# Mutating a helical minibinder against a DUF1697 protein

The target is a DUF1697 domain-containing protein from Reichenbachiella, possibly one domain of a longer chain.

Target sequence: MKKYVALLRGINVSGQKKIKMAELKAALEAAGLQAVQTYIQSGNVVFESEQSAAACSTCIEQVIREQWAYEVPTLVVEQERLPGIISDNPYVERGEETRKLYFCFLYEQPSSDRIQVLADADLKGDEYVLRGDVLYLCYHQGAGKTKMDNKFVESKLQVSATSRNWNTTCKLSEM

Starting binder, 81 residues: SKSEKEKEKLKKEMLEIIKKIVEEDDEYDEEDAKAEAEYFVEDMFKGSTAEGIVSLIAYFFGDKHKKELKRLLKVFEAYEQ

Computed backbone of the complex, before any changes:
């Protein structure tokens, strides 16, 4: 039995892909996920399963497809990865305010040429560090003004990605 | 166009309105209500419309907050200018 975090991409945004977290919890429990907890409407789920992360991702995507008819890419990671990801944040070590810090979770490792494409982009003073499959983001201009939003990152790296802020990531590590 | 200080004041006002709505209605403590409010304000920055965000809040927390939602829409619209 492993404890996982699922990050749903792009639900409950701008009046679209509406999913109530209580209904999602019930549907996932009915599909056999154990100890299901949801956190805020951005689609964060903590749960337990005997299955692999990939199998859990497929299961969650299928449940959402069957129940809501939405295609919602879902990243599943072991919860135990999160404390190390949080402690490895180079911007915390540098003393940046945590309100500027985001974690962008990549669904797969980008190729070296795509990594270079992102490195060459003009980020208007916002910063990132890529470590493995996590892009550590520091938005000096604030999330509302950043050029480096999720779609920009996906376009440059040519991989799917889902971002969460510092507070959400810390909460998910503790649930 | 608005100053950075005025935009920051409007952003704080949006956060407080949403936090109050969330706190009234359910299992949320103050910390979780703050996290929800931050999520909805960040949704605006991802290209969402003010009307879209207000629609989501009404969807999750009910339309009994109509006065607060109307005020929120006005503040969002002012922020976008």
């Amino acid at each position: 039995m492993k404890k996982y975090v699922a990050l749903l991409r792009g639900i409950n945004v701008s009046g679209q892909k509406k999913i109530k977290m209580a209904e999602l919890k019930a549907a996932l429990e009915a599909a056999g996920l154990q100890a299901v907890q949801t956190y805020i409407q951005s689609g964060n789920v903590v749960f337990e399963s005997e299955q692999s992360a990939a199998a859990c991702s497929t299961c969650i995507e299928q449940v959402i497809r069957e129940q809501w008819a939405y295609e919602v890419p879902t990243l599943v990671v072991e919860q135990e990865r999160l404390p190390g990801i949080i402690s490895d944040n180079p911007y915390v070590e540098r003393g940046e305010e945590t309100r500027k810090l985001y974690f962008c979770f990549l669904y797969e490792q980008p190729s070296s040429d795509r990594i270079q494409v992102l490195a060459d982009a003009d980020l208007k003073g916002d910063e990132y560090v890529l470590r493995g499959d996590v892009l550590y983001l520091c938005y000096h201009q604030g999330a509302g003004k950043t050029k480096m939003d999720n779609k920009f990152v996906e376009s440059k790296l040519q991989v799917s990605a889902t971002s969460r802020n510092w507070n959400t990531t810390c909460k998910l590590s503790e649930m | 166009s608005k100053s950075e200080k005025e935009k920051e004041k409007l952003k704080k006002e949006m956060l407080e309105i949403i936090k109050k709505i969330v706190e009234e209605d359910d299992e949320y403590d103050e910390e979780d209500a703050k996290a929800e409010a931050e999520y909805f304000v960040e949704d605006m920055f991802k290209g969402s419309t003010a009307e879209g965000i207000v629609s989501l809040i009404a969807y999750f927390f009910g339309d009994k907050h109509k006065k607060e939602l109307k005020r929120l829409l006005k503040v969002f619209e002012a922020y976008e200018q």

The site centers on target loops I11–K20 and I40–S42, flanked by Y102, A143, G144 and K171. The binder meets it mainly through helices 2 and 3. All structures and changes in binding here are computed, not measured. Mutations are always in the binder, and the starting design is the first running best.

## Step 1

The predicted grip of the E36->N + G52->H + Y59->D variant loosens. E36 had hydrogen-bonded to the side chain and backbone of target Q41, which the shorter asparagine may not reach. Aspartate removes the ring lying against target K18 and K20, and histidine adds bulk near target S14. No dependable pose emerges, so these explanations are inferences.

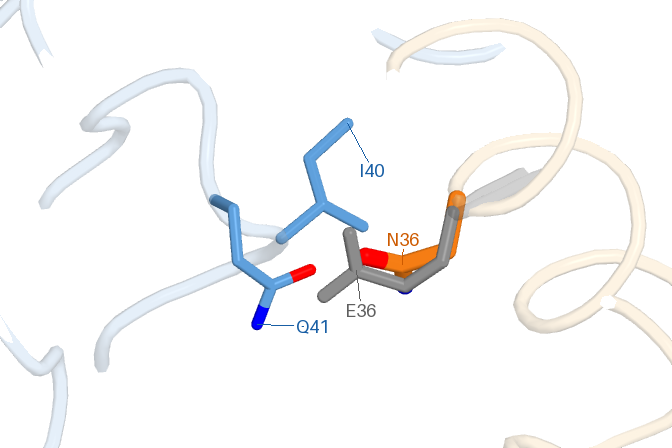
E36->N beside target I40 and Q41, with the old side chain gray, the new one orange and target residues blue. Throughout, dashed lines are the polar contacts of just the one model drawn; the text goes by what most predictions agree on, which may be fewer bonds.

## Step 2

Following E38->P + F40->M + D43->E + F60->Y, predicted binding is reduced, and the pose is uncertain. Proline may disrupt helix 2, where F40 had rested on target Q41 and D43 had bonded to the target S14 backbone. Tyrosine adds a hydroxyl where F60 nestled against target N12, K20 and Q41.

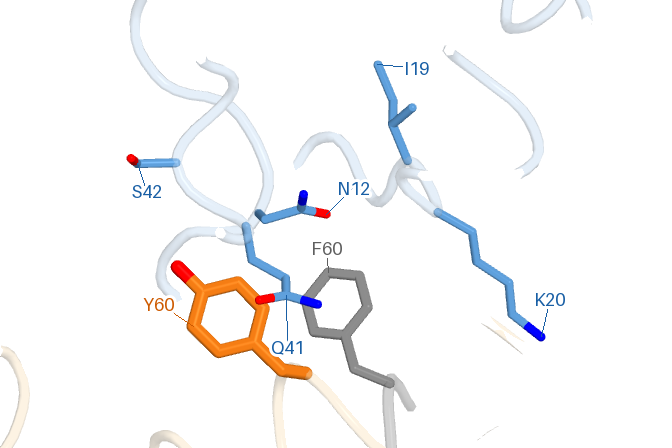
F60->Y among target N12, I19, K20, Q41 and S42.

## Step 3

For this binder, Y28->F + F45->R + L56->I + Y59->L is predicted to hinder binding. Phenylalanine cannot make Y28's hydrogen bond to target Q41, and arginine brings charge to the contact with target A143 and G144. Both helix 3 mutations reshape the surface facing target K18. The variant's own placement is unresolved.

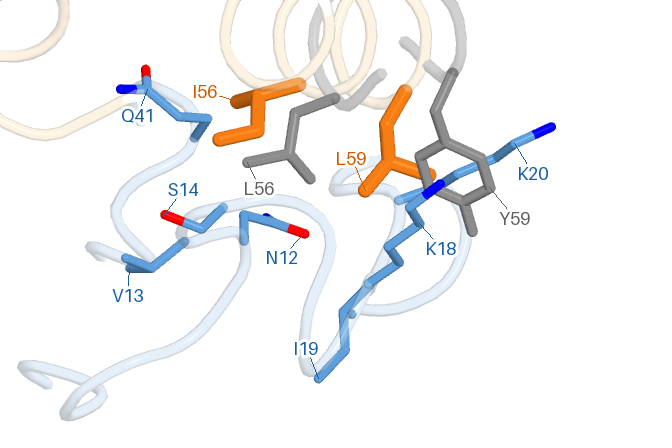
L56->I and Y59->L near target N12, V13, K18 and K20.

## Step 4

A quick computed pass on E4->D + E42->Y + T49->I + L56->F suggests it hurts binding, with no reliable pose. E4's salt bridge to target K145 and E42's hydrogen bond to target Y102 are both at risk. Phenylalanine may crowd the target N12–K18 loop, while T49 had no steady contact to lose.

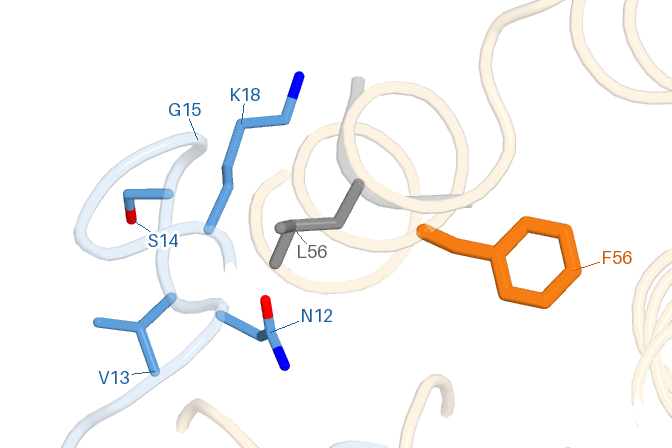
L56->F against target N12, V13, S14, G15 and K18.

## Step 5

The binder bearing D32->E + E38->P + D43->P is predicted to engage the target less tightly than the running best does. Glutamate keeps the charge that paired with target K171. Prolines lack the amide hydrogen that helix 2 needs and are likelier culprits, though the pose is too uncertain to tell.

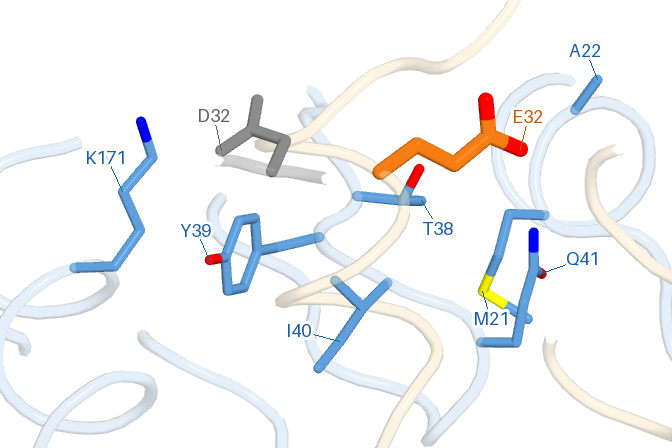
D32->E, laid onto the earlier design's pose, near target T38, Y39, I40 and K171.

## Step 6

The modelled grip of the E4->K + E36->D variant loosens, leaving no clear pose. Lysine puts a like charge opposite target K145. Aspartate keeps E36's charge but shortens its reach toward target Q41. Either could be responsible.

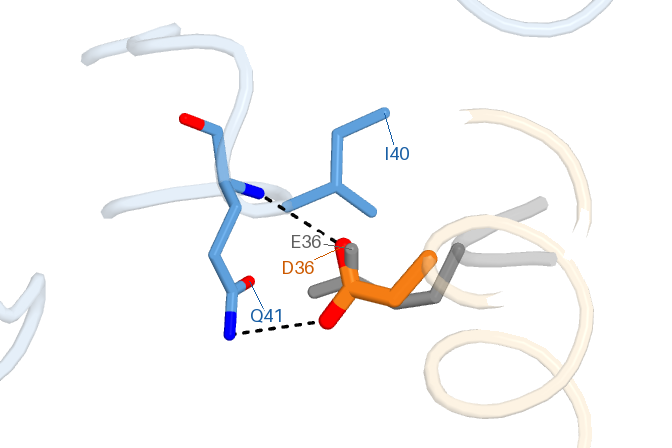
E36->D beside target I40 and Q41.

## Step 7

Following D32->M + Y39->W + L56->N, predicted binding is enhanced, and this becomes the running best. M32 trades the target K171 salt bridge for packing against target Y39 and I40, and binder A35 also meets target Y39. W39 gives up hydrogen bonds to the target I11 and N12 backbone but spreads across target N12, V13, Q41 and S42. N56 replaces leucine's packing with a hydrogen bond to the target N12 backbone. Broader nonpolar contact and a well-placed amide may share the credit.

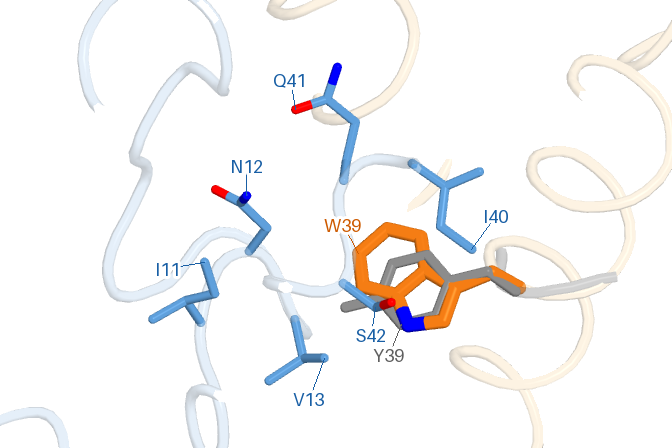
Y39->W among target I11, N12, V13, I40, Q41 and S42.

## Step 8

For this binder, E42->H + F60->R is predicted to hinder binding severely. Histidine replaces the carboxylate bonded to target Y102, and arginine swaps a fitted ring for positive charge beside target K20. Repulsion is plausible, but no trustworthy pose confirms it.

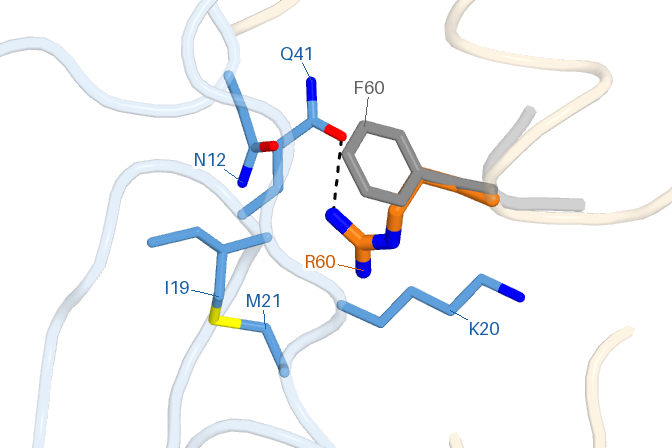
F60->R among target N12, I19, K20, M21 and Q41.

## Step 9

A quick computed pass on E36->R + E42->K + N56->D suggests it badly hurts binding, and the placement is unclear. The charge reversals probably disturb hydrogen bonds to target Q41 and Y102. Aspartate also lacks the side-chain donor that N56 may offer the target N12 backbone.

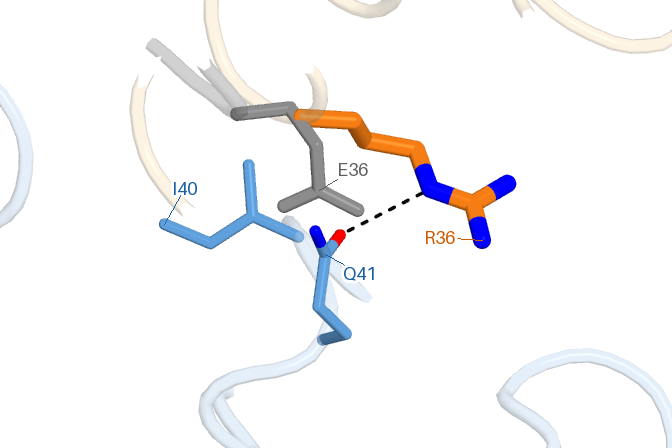
E36->R beside target I40 and Q41.

## Step 10

The binder bearing M32->R + E36->Y + F61->H is predicted to engage the target less tightly than the running best does. R32 gains a hydrogen bond to the target T38 backbone and still meets target Y39, but leaves target I40. Y36 covers target I40 and Q41 without glutamate's backbone hydrogen bond, and H61 loses a faint contact with target Q41. The new bond apparently does not repay these losses.

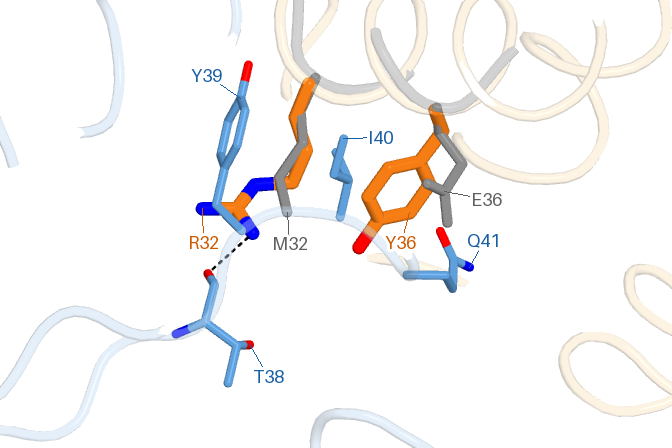
M32->R and E36->Y beside target T38, Y39, I40 and Q41.

## Step 11

The predicted grip of the K7->L + K11->I + G52->I + E80->K variant tightens, making it the running best. I52 now rests against target S14, where glycine had no steady contact. L7 only grazes target K145, binder I11 and K80 stay off the interface, and M32 slips off target I40. I52 is the most visible gain, but effects on the binder's own fold could contribute.

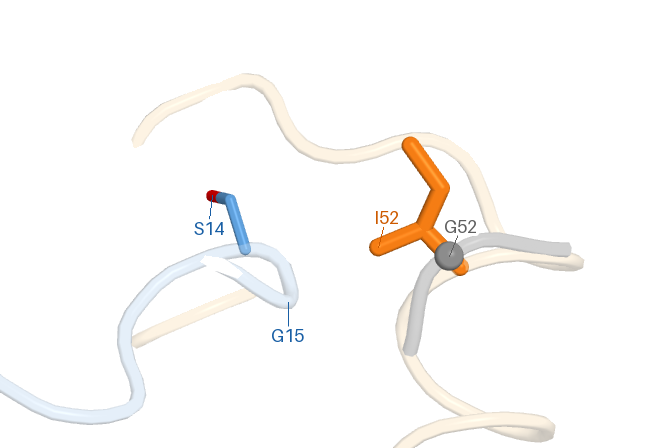
G52->I beside target S14 and G15.

## Step 12

Following D43->L + F45->L, predicted binding is greatly enhanced, and both mutations join the running best. L43 keeps the contact with target V13 but drops the hydrogen bond to the target S14 backbone. Leucine plausibly suits that valine better than a carboxylate, which is costly to shield from water. L45 only brushes target G144, where phenylalanine had covered target A143 and G144.

Elsewhere, binder K46 settles against target A143, N56 gains a bond to the target S14 backbone, and M32 regains target I40. Binder A35 loses target I40, and S48 loses its bond to target S14. Neither leucine is tested alone.

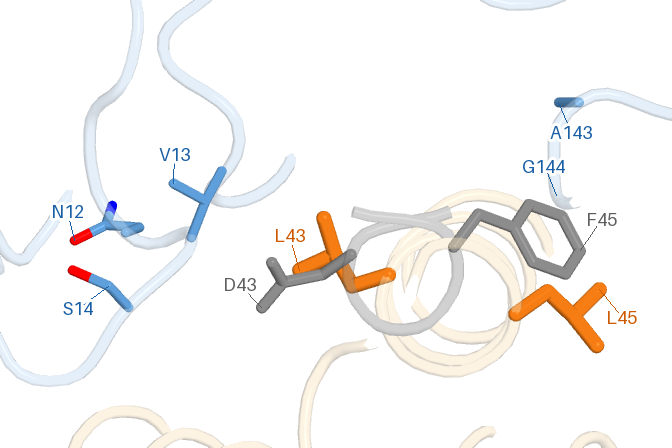
D43->L and F45->L near target N12, V13, S14, A143 and G144.

## Step 13

For this binder, W39->Y + F60->L is predicted to hinder binding sharply, with no settled pose. Both side chains shrink where they had covered target N12 and Q41, possibly leaving a gap at the center of the interface.

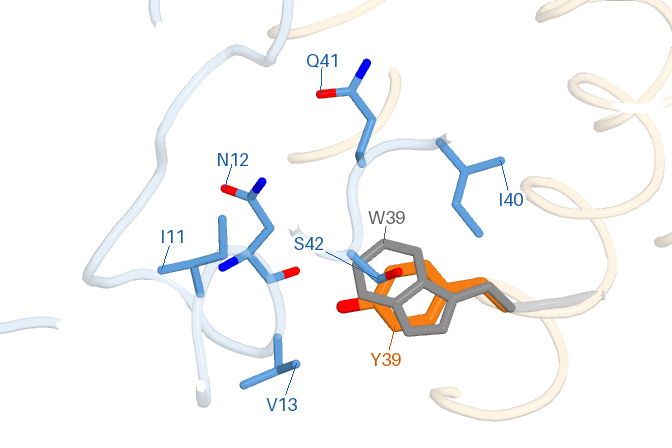
W39->Y, laid onto the earlier design's pose, near target N12, V13, Q41 and S42.

## Step 14

A quick computed pass on Y28->F + E36->D + Y59->R + F60->M suggests it hurts binding heavily. The first pair threatens hydrogen bonds to target Q41. The second removes the rings against target K20 and adds positive charge near it. The pose is too doubtful to separate these effects.

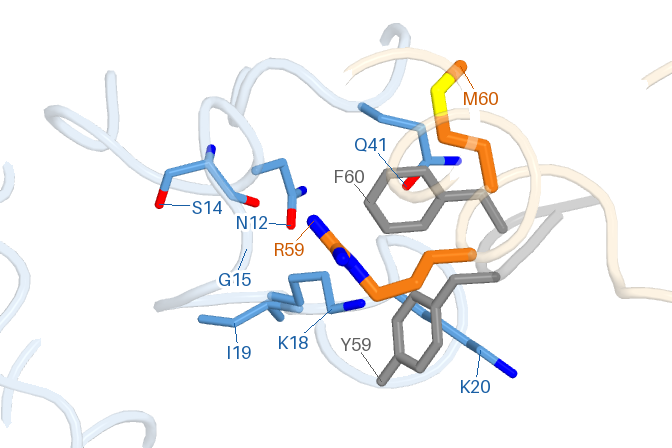
F60->M and Y59->R, laid onto the earlier design's pose, near target N12, K18, K20 and Q41.

## Step 15

The binder bearing E42->D + F60->L + A78->K is predicted to engage the target far less tightly than the running best does, without a credible pose. Aspartate may fall short of target Y102, and leucine lacks F60's flat face. A78 had no steady target contact.

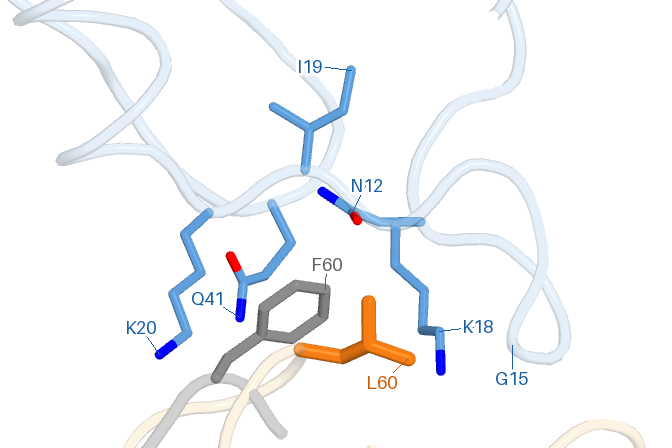
F60->L among target N12, K18, K20 and Q41.

## Step 16

The modelled grip of the S48->K + S55->D + F60->L variant loosens greatly, and its placement is uncertain. The serines only skimmed target V13 and K18, respectively. Suspicion falls on F60->L, shared with steps 13 and 15, although the new charges could also matter.

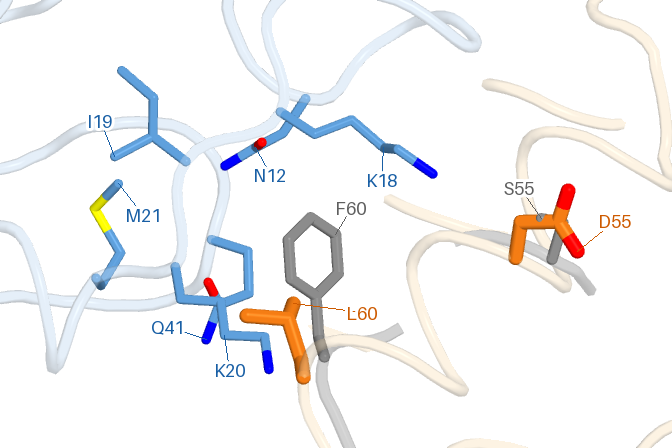
F60->L and S55->D, laid onto the earlier design's pose, near target N12, K18, K20 and Q41.

## The resulting design

The overall best comes from step 12 and carries the mutations of steps 7, 11 and 12. It is predicted to bind far better than the start, with a confidently modelled interface.

Final sequence: SKSEKELEKLIKEMLEIIKKIVEEDDEYDEEMAKAEAEWFVELMLKGSTAEIIVSNIAYFFGDKHKKELKRLLKVFEAYKQ

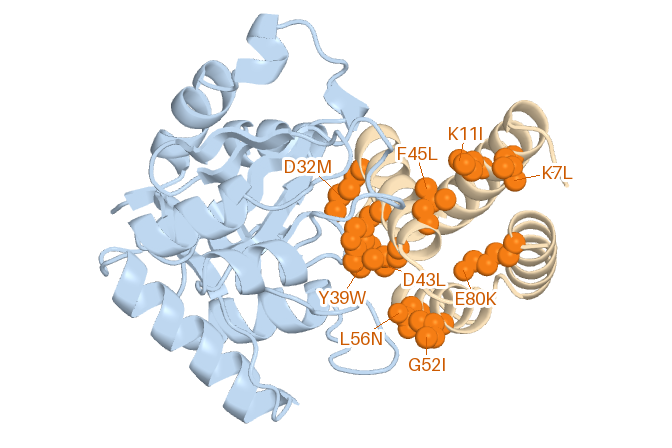
The whole final complex, with the target pale blue, the binder pale orange and side chains that differ from the start as orange spheres.

## What the target wants

Because mutations came in groups, preferences at single positions remain inferences. The predictions favor an aromatic center: binder W39 and F60 over target N12 and Q41, with Y59 along target K18 and K20. Around it they favor nonpolar side chains, with binder M32 on target Y39 and I40, L43 on target V13 and I52 on target S14.

The favored polar contacts are specific: binder Y28 and E36 bond to target Q41, E42 to target Y102, and N56 to the target N12 and S14 backbone. At the edge, binder E31 pairs with target K171.

Every variant replacing binder E36, E42, Y59 or F60 is predicted to bind worse, even with conservative substitutions. The predictions therefore favor keeping both full-length glutamates and both rings, while avoiding prolines in helix 2 and positive charge facing the target's lysines.